Q: The target is a histidine triad (HIT) family protein from Agitococcus: MPTIFEKIIAGQAPCHKIAETNLALAFLDIRPLSKGHTLVIPKRHSLDLLAIEQHDLFAVMDLAQQVAKRQMTVLAADGITVWQHNRKAGGQDVFHFHTHVIPRWNGKKLNRPAPLATQQELAALAQLLQF

The starting binder is a nanobody, numbered sequentially: QVQLQESGGGLVQAGGSLRLSCKASGITLSSYATTWYRQAPGKERELVALISTGGNTLTVDSVKGRFTISRDNVQNTVYLEMNNLKPEDTAVYYCNALRPGSLVSYWGQGTQVTVSS

Co-folded model of the target and the binder:
């Protein structure tokens, strides 16, 4: 059963793309915990950290590192939080492996709950972050 | 040669207004994402506002509702309208132009904004 991420990979749902490699895709979260909050996913479906093949895991984490470096540069972030959740008990809400790359600023808490971002804000951020 | 020239800074009392300008030569700003950063003494540079090639804008929470970024394509200039200024807005403000997808950008020399209490 396809998740929203399979639909995005297939071009059947929109996203604000940051970068794409042969094996991985990075795009903005529509309910960002901070400005620039990015998801990095393998193009092949894998459920979680326990299921993902090593080749795909390395590709996702390599792209996540590049996204984090970009966020530090163009958003002037003070730090990066990287999260990855596994199964419902671990906080996973979409059952396709995904790594969150969340830029952070000193003195600023994450948006909790995270409101839906406007398409205009996401489009502007994507232009700054894409590579 | 590419140059970005900031202007419009100065000394203003709290609650006052300033308009900063970033005028470009050697590039066309409508093809660039343009960003204002600021840096206060002893602090790290921070992002303030950006305008995309298509005119979409973002401002950070600390200045939301007070600062507005805009672009005049005829004058090849990006503006930062700063209203209800506070002492914590005191900083050197820098303009940056980045072509989407590029790792290389252009910086201006900065303009000082000083807000007295």
């Amino acid at each position: 059963m396809p998740t929203i991420f399979e639909k995005i990979i297939a071009g059947q749902a929109p996203c604000h793309k940051i970068a794409e490699t042969n094996l991985a895709l990075a795009f903005l979260d529509i309910r960002p915990l901070s400005k620039g909050h990015t998801l990095v996913i393998p193009k092949r479906h894998s459920l979680d950290l326990l299921a993902i093949e090593q080749h795909d895991l390395f590709a996702v984490m390599d792209l996540a590192q590049q996204v984090a470096k970009r966020q530090m540069t163009v958003l002037a972030a003070d730090g990066i939080t990287v999260w990855q959740h596994n199964r419902k008990a671990g906080g996973q809400d979409v059952f396709h492996f995904h790594t969150h790359v969340i830029p952070r600023w000193n003195g600023k808490k994450l948006n909790r709950p995270a409101p839906l971002a406007t398409q205009q804000e996401l489009a502007a951020l994507a232009q700054l972050l894409q590579f | 040669q590419v140059q970005l020239q900031e202007s419009g800074g100065g000394l203003v009392q709290a609650g006052g207004s300033l308009r900063l300008s970033c005028k470009a030569s050697g590039i066309t700003l409508s093809s660039y994402a343009t960003t204002w950063y600021r840096q206060a003494p002893g602090k790290e540079r921070e992002l303030v506002a950006l305008i995309s090639t298509g005119g979409n804008t973002l401002t950070v929470d600390s200045v939301k509702g007070r600062f507005t970024i805009s672009r005049d394509n005829v004058q090849n200039t990006v503006y930062l309208e700063m209203n209800n200024l506070k002492p914590e807005d005191t900083a050197v403000y820098y303009c940056n132009a980045l072509r989407p997808g590029s790792l290389v950008s252009y910086w201006g020399q900065g303009t000082q904004v000083t807000v007295s209490s």

A: None of these binders has been made or assayed, so all structures and binding effects are predictions.

Q: Does the binder grip more tightly with glycine in place of Ser52, aspartate in place of Asn56 and arginine in place of Leu98?

A: No, predicted binding is far weaker. In CDR2, Gly52 largely gives up serine's packing against target Gln127, while Asp56 keeps its neighbors. In CDR3, Arg98 trades contact with target Leu128 for a spot near the like-charged Arg70. The binder's framework gains a hydrogen bond but leaves target Leu75.

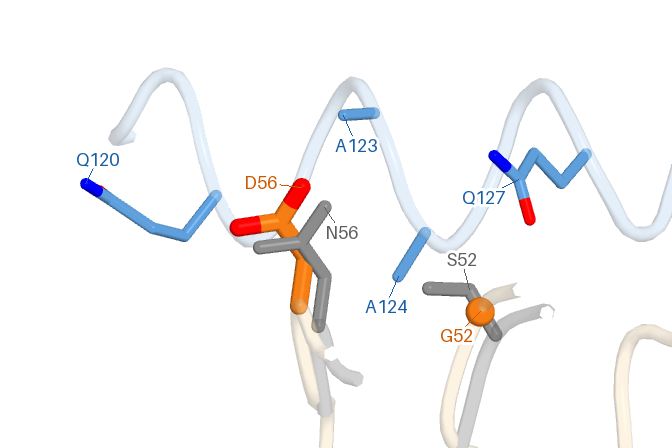
Asp56 and Gly52 near target Gln120, Ala123 and Gln127, with old side chains gray, new ones orange and target residues blue. In every panel, a dashed line is a polar contact in that particular model; the text goes by what most predictions agree on, which may be fewer bonds.

Q: Could lysine in place of Ala33, alanine in place of Gly54, glutamine in place of Asn56 and valine in place of Leu103 weaken binding?

A: Yes, it likely weakens greatly, and no reliable pose emerges. Only Asn56 has much contact in the parent sequence, with target Gln120 and Ala123. A long lysine at CDR1 position 33 might crowd target Gln127.

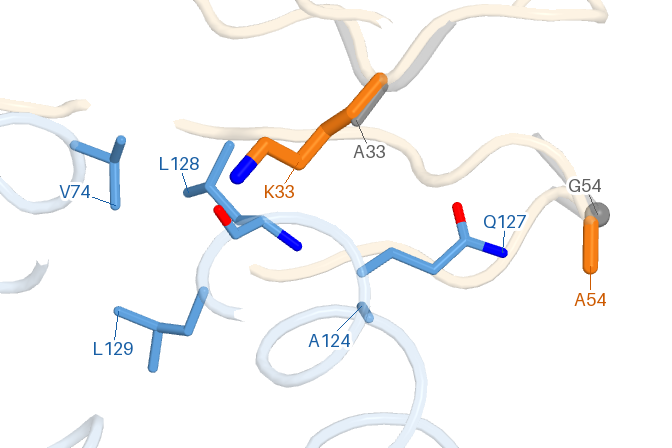
Lys33 and Ala54, overlaid on the parent's pose, near target Gln127 and Leu128.

Q: With isoleucine in place of Gly54, tryptophan in place of Asn56 and glutamine in place of Pro100, does the candidate retain, exceed or fall short of the parent's binding?

A: It is predicted to fall far short, with its placement uncertain. It adds bulk to CDR2 and removes the proline that rests against target Gln127 and Gln130; either could matter.

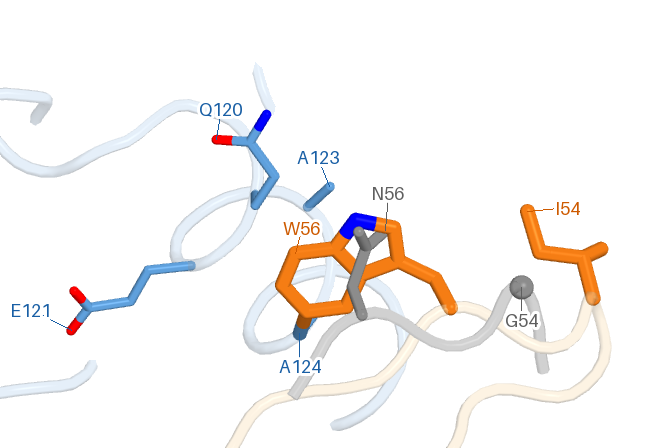
Trp56 and Ile54 near target Gln120, Glu121 and Ala123.

Q: True or false: lysine in place of Gly54 and aspartate in place of Asn56 favor binding.

A: False; predicted binding drops sharply, with no dependable pose. Both candidates with Asp56 fare badly, perhaps because its negative charge lies near target Glu121.

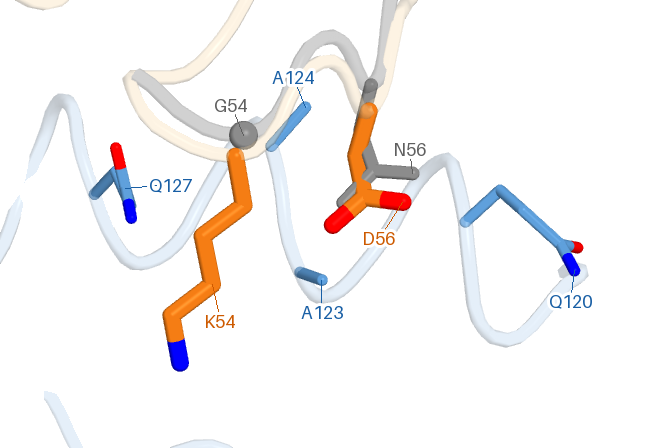
Asp56 and Lys54 near target Gln120, Ala123 and Gln127.

Q: Is binding tighter with tyrosine in place of Ala33, leucine in place of Ser52, glycine in place of Asn56 and glutamine in place of Thr59?

A: No, it is computed to be much weaker, and the pose is unresolved. Ala33 and Ser52 both sit by target Gln127, where larger side chains may not fit.

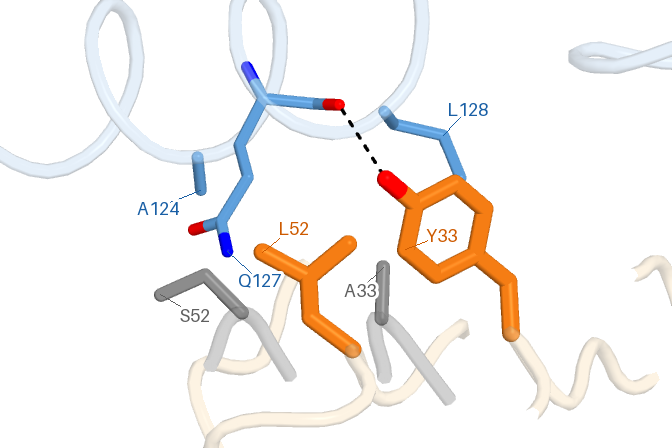
Leu52 and Tyr33 near target Ala124, Gln127 and Leu128.

Q: Could threonine in place of Ser52, with phenylalanine in place of both Leu58 and Leu98, weaken the interaction?

A: Yes, a large loss is expected, with no convincing complex. Leu58 of CDR2 nestles against target Lys35, Glu121 and Leu125, and Leu98 against target Leu128. Rigid aromatic rings may fit these spots poorly.

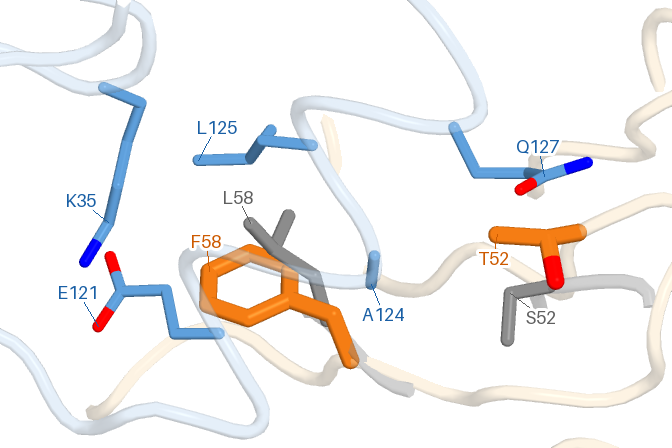
Phe58 and Thr52 near target Lys35, Glu121, Leu125 and Gln127.

Q: Does lysine in place of Leu98, with glutamate in place of Leu103, retain, exceed or fall short of the parent's binding?

A: It falls far short in the predictions, which settle on no pose. The hydrophobic partner of target Leu128 goes. Glu103 could in principle pair with target Arg70, but nothing shows that it does.

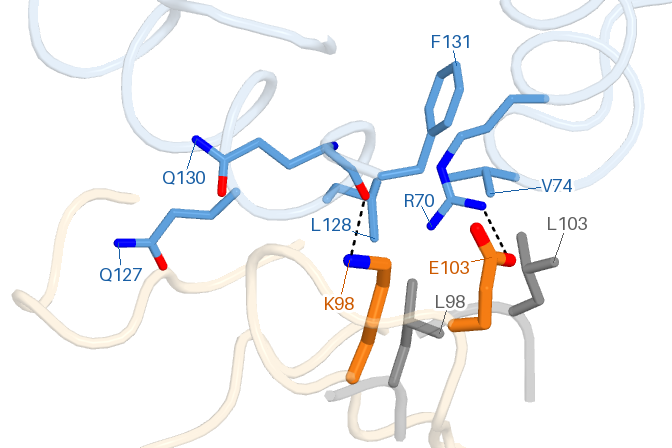
Lys98 and Glu103 near target Arg70 and Leu128.

Q: True or false: glutamine in place of Ser52, tyrosine in place of Asn56 and tryptophan in place of Thr59 favor binding.

A: False; they are predicted to disfavor it strongly, leaving the docking uncertain. All three enlarge CDR2, which may then sit badly against the target helix spanning Gln120 to Gln127.

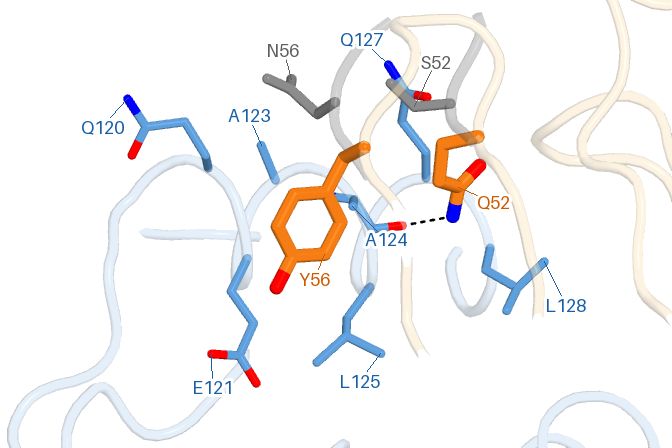
Tyr56 and Gln52 near target Gln120, Ala124 and Gln127.

Q: Is binding tighter with threonine in place of Ser52, arginine in place of Leu98 and valine in place of Pro100?

A: Yes, it is predicted to be tighter, and this becomes the parent sequence. Thr52, one methyl larger, reaches target Ala124 as well as Gln127, and Val100 keeps proline's contacts. The binder's Asn56 gains a hydrogen bond to the target Gln120 backbone and its Leu103 meets target Arg70, though its Leu58 leaves target Lys35. Arg98 again lies near Arg70's positive charge, so the contacts explain the gain only partly.

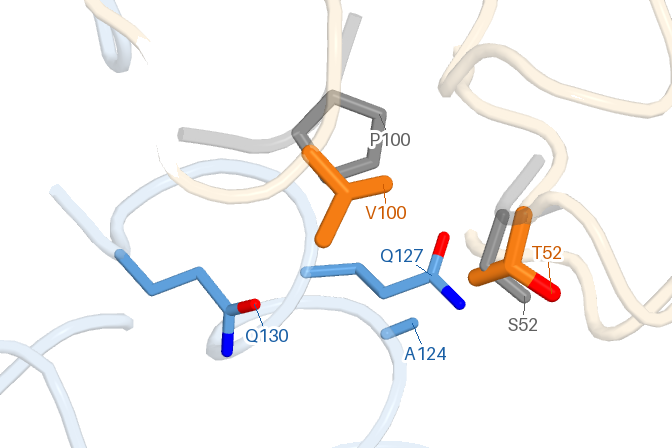
Thr52 and Val100 near target Ala124, Gln127 and Gln130.

Q: Could glutamine in place of Leu58 and tyrosine in place of Leu103 weaken binding?

A: Yes, likely by a wide margin, with no trustworthy pose. A polar amide may be a poor substitute for leucine against target Ala124 and Leu125, and tyrosine also alters the contact with target Arg70.

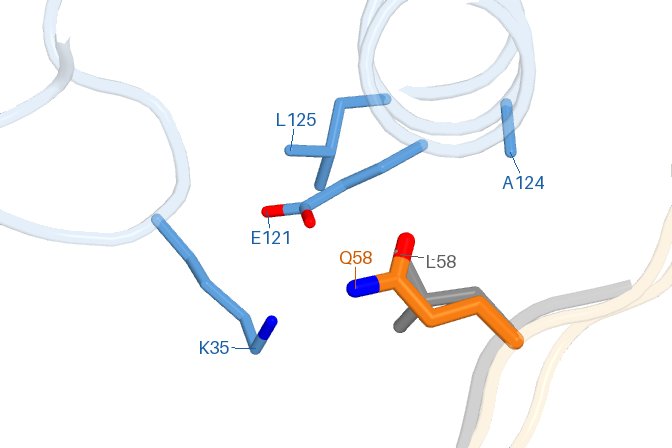
Gln58, overlaid on the parent's pose, near target Glu121, Ala124 and Leu125.

Q: Does glutamate in place of Ala33, with lysine in place of Arg98, retain, exceed or fall short of the parent's binding?

A: It is expected to fall far short, and its position is unclear. Lysine keeps the positive charge near target Arg70, while glutamate may bury a charge beside target Gln127 and Leu128.

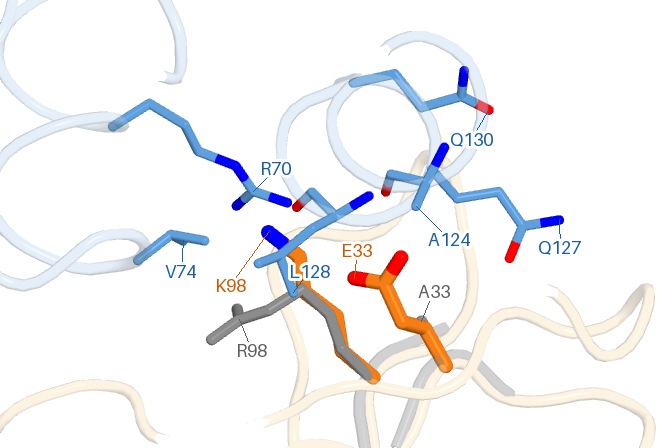
Lys98 and Glu33, overlaid on the parent's pose, near target Arg70, Gln127 and Leu128.

Q: True or false: leucine in place of Asn56, lysine in place of Arg98, arginine in place of Ser102 and methionine in place of Leu103 favor binding.

A: False; modelled binding is much weaker. Lys98 adds contacts with target Arg70, Leu128 and Gln130, and Met103 reaches target Phe131. But position 56 loses its hydrogen bond to target Gln120, and position 102 its backbone bond to Arg70. Those losses and the extra positive charge may outweigh the new packing.

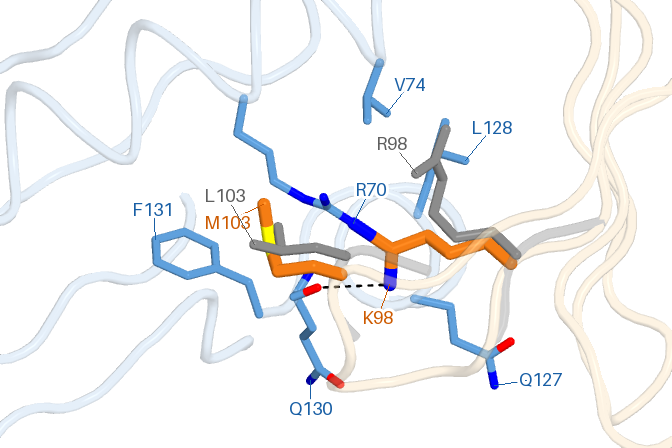
Lys98 and Met103 near target Arg70, Leu128, Gln130 and Phe131.

Q: Is binding tighter with histidine in place of Ala33, methionine in place of Leu50, glutamine in place of Thr53 and tyrosine in place of Gly101?

A: No, it is predicted to be far weaker, without a credible pose. In the parent's CDR2, Leu50 covers target Ala124 and Leu128, and Thr53 hydrogen-bonds to target Gln127 through both backbone and side chain. Longer replacements may disrupt that fit.

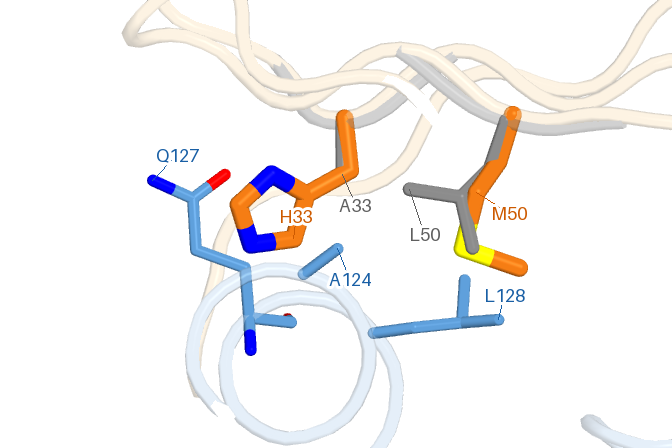
Met50 and His33, overlaid on the parent's pose, near target Ala124, Gln127 and Leu128.

Q: Could proline in place of Ala33, lysine in place of Gly54, glutamine in place of Asn56 and threonine in place of Ser102 weaken binding?

A: Unlikely; predicted binding strengthens, and all four carry forward. Compact Pro33 presses against target Gln127, which alanine only grazes, and the binder's Arg98 now contacts target Val74. Thr102 preserves the backbone bond to target Arg70. Gln56 stays against target Gln120 without asparagine's hydrogen bond, and Lys54 makes no lasting contact. The added packing plausibly helps, though no mutation is isolated.

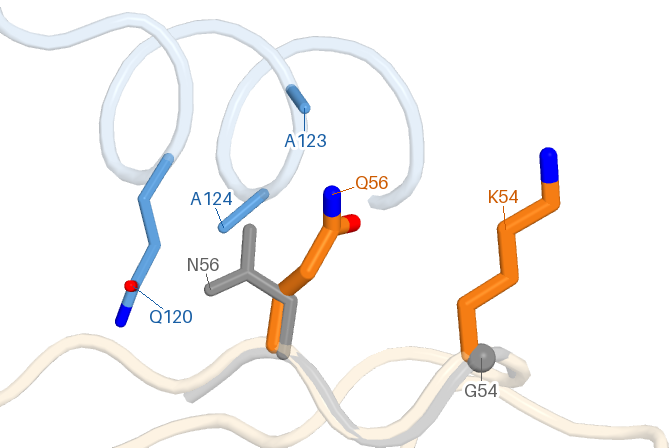
Gln56 and Lys54 near target Gln120, Ala123 and Ala124.

Q: Does isoleucine in place of the binder's Thr35, with aspartate in place of Leu103, retain, exceed or fall short of the parent's binding?

A: It exceeds it in the predictions and becomes the parent sequence. In CDR1, Ile35 turns a glancing contact with target Leu128 into hydrophobic packing, joined by Pro33. Asp103 forms a salt bridge with target Arg70, where leucine merely rests against it. Either mutation or both may contribute.

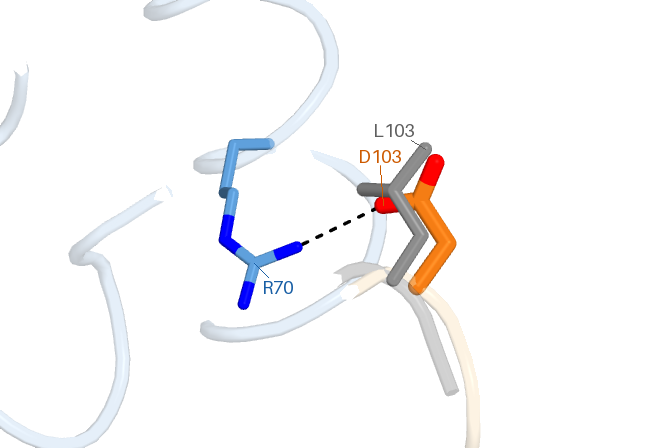
Asp103 beside target Arg70.

Q: True or false: leucine in place of both Gln56 and Thr57 favors binding.

A: False; computed binding is about the same, so the parent stays. Leu56 adds contact with target Ala123, Leu57 finds no steady partner, and the binder's Leu58 loses target Glu121. The changes may cancel.

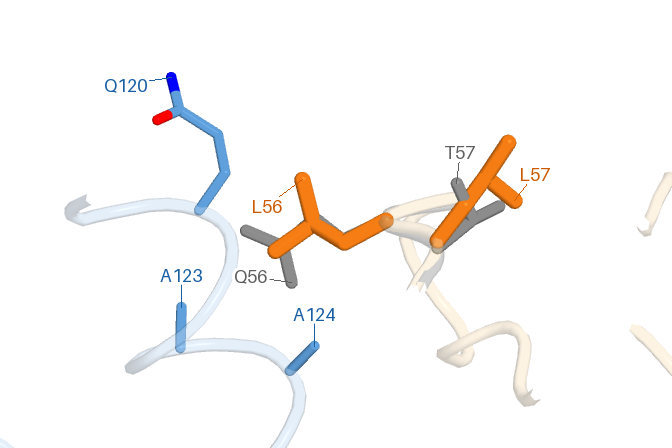
Leu56 and Leu57 near target Gln120, Ala123 and Ala124.

Q: Is binding tighter with glutamine in place of Leu58, isoleucine in place of Val100 and serine in place of Gly101?

A: No, it is expected to be far weaker, with the pose in doubt. Again, losing leucine against target Leu125 is a suspect, though the CDR3 mutations beside target Gln130 could also hurt.

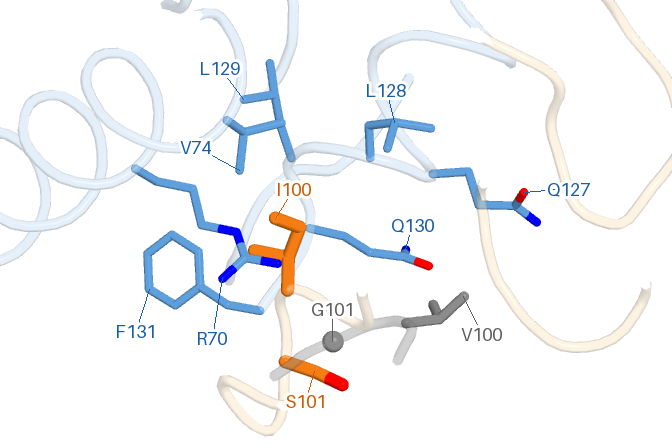
Ile100 and Ser101, overlaid on the parent's pose, near target Gln127, Gln130 and Phe131.

Q: Could isoleucine in place of both Leu50 and Val100, proline in place of Leu58 and aspartate in place of Gly101 weaken binding?

A: Yes, the predicted loss is large, and no firm pose appears. Both leucines lie against the target helix, at Ala124, Leu125 and Leu128, and proline may also distort the binder's backbone.

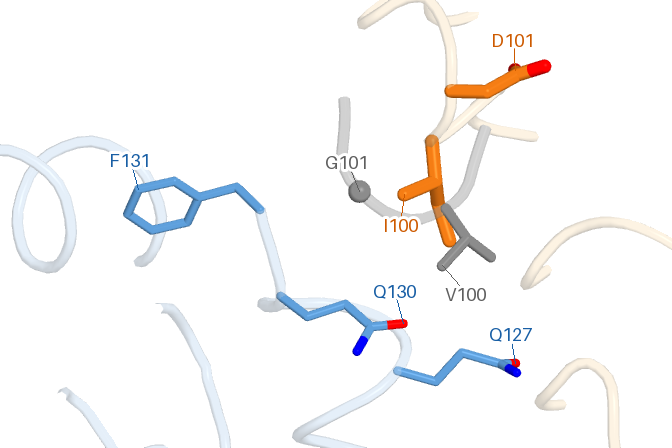
Ile100 and Asp101, overlaid on the parent's pose, near target Gln127, Gln130 and Phe131.

Q: Which design is best overall?

A: The candidate that adds Ile35 and Asp103 has a confidently modelled interface and is predicted to bind far better than the start: QVQLQESGGGLVQAGGSLRLSCKASGITLSSYPTIWYRQAPGKERELVALITTKGQTLTVDSVKGRFTISRDNVQNTVYLEMNNLKPEDTAVYYCNARRVGTDVSYWGQGTQVTVSS

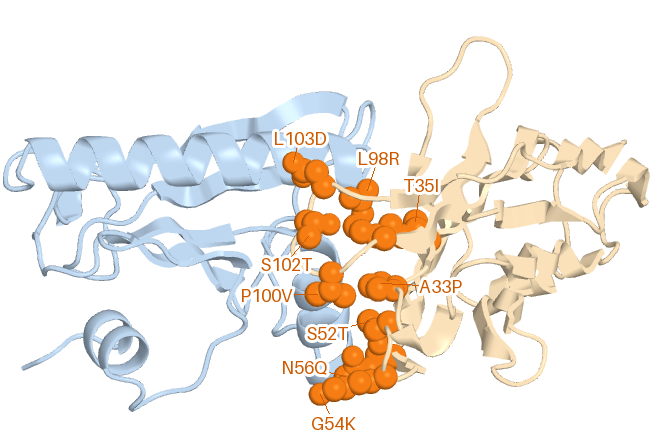
The final complex, with the target pale blue, the binder pale orange and mutated side chains as orange spheres.

Q: What does this target want from a binder?

A: The predictions favor close, mostly hydrophobic packing on the target's Gln120 to Leu128 helix. Binder Pro33, Ile35 and Leu50 surround target Leu128, and Leu58 covers target Leu125. Compact Thr52 and Val100 meet target Gln127, while Thr53 hydrogen-bonds to it. Target Arg70 takes a short acid at binder position 103 and a backbone bond from 102. Framework Tyr37 and Leu47 hold target Val74 and Leu75, and framework Asp61 pairs with target Lys108.

The predictions argue against replacing the binder's Leu50 or Leu58, large or charged side chains at 33, anything bigger than threonine at 52, aspartate or aromatics at 56, and lysine at 98. These warnings are tentative because mutations always come in groups: Thr52, Lys54, Gln56 and Arg98 each appear in a much poorer candidate as well as in the best.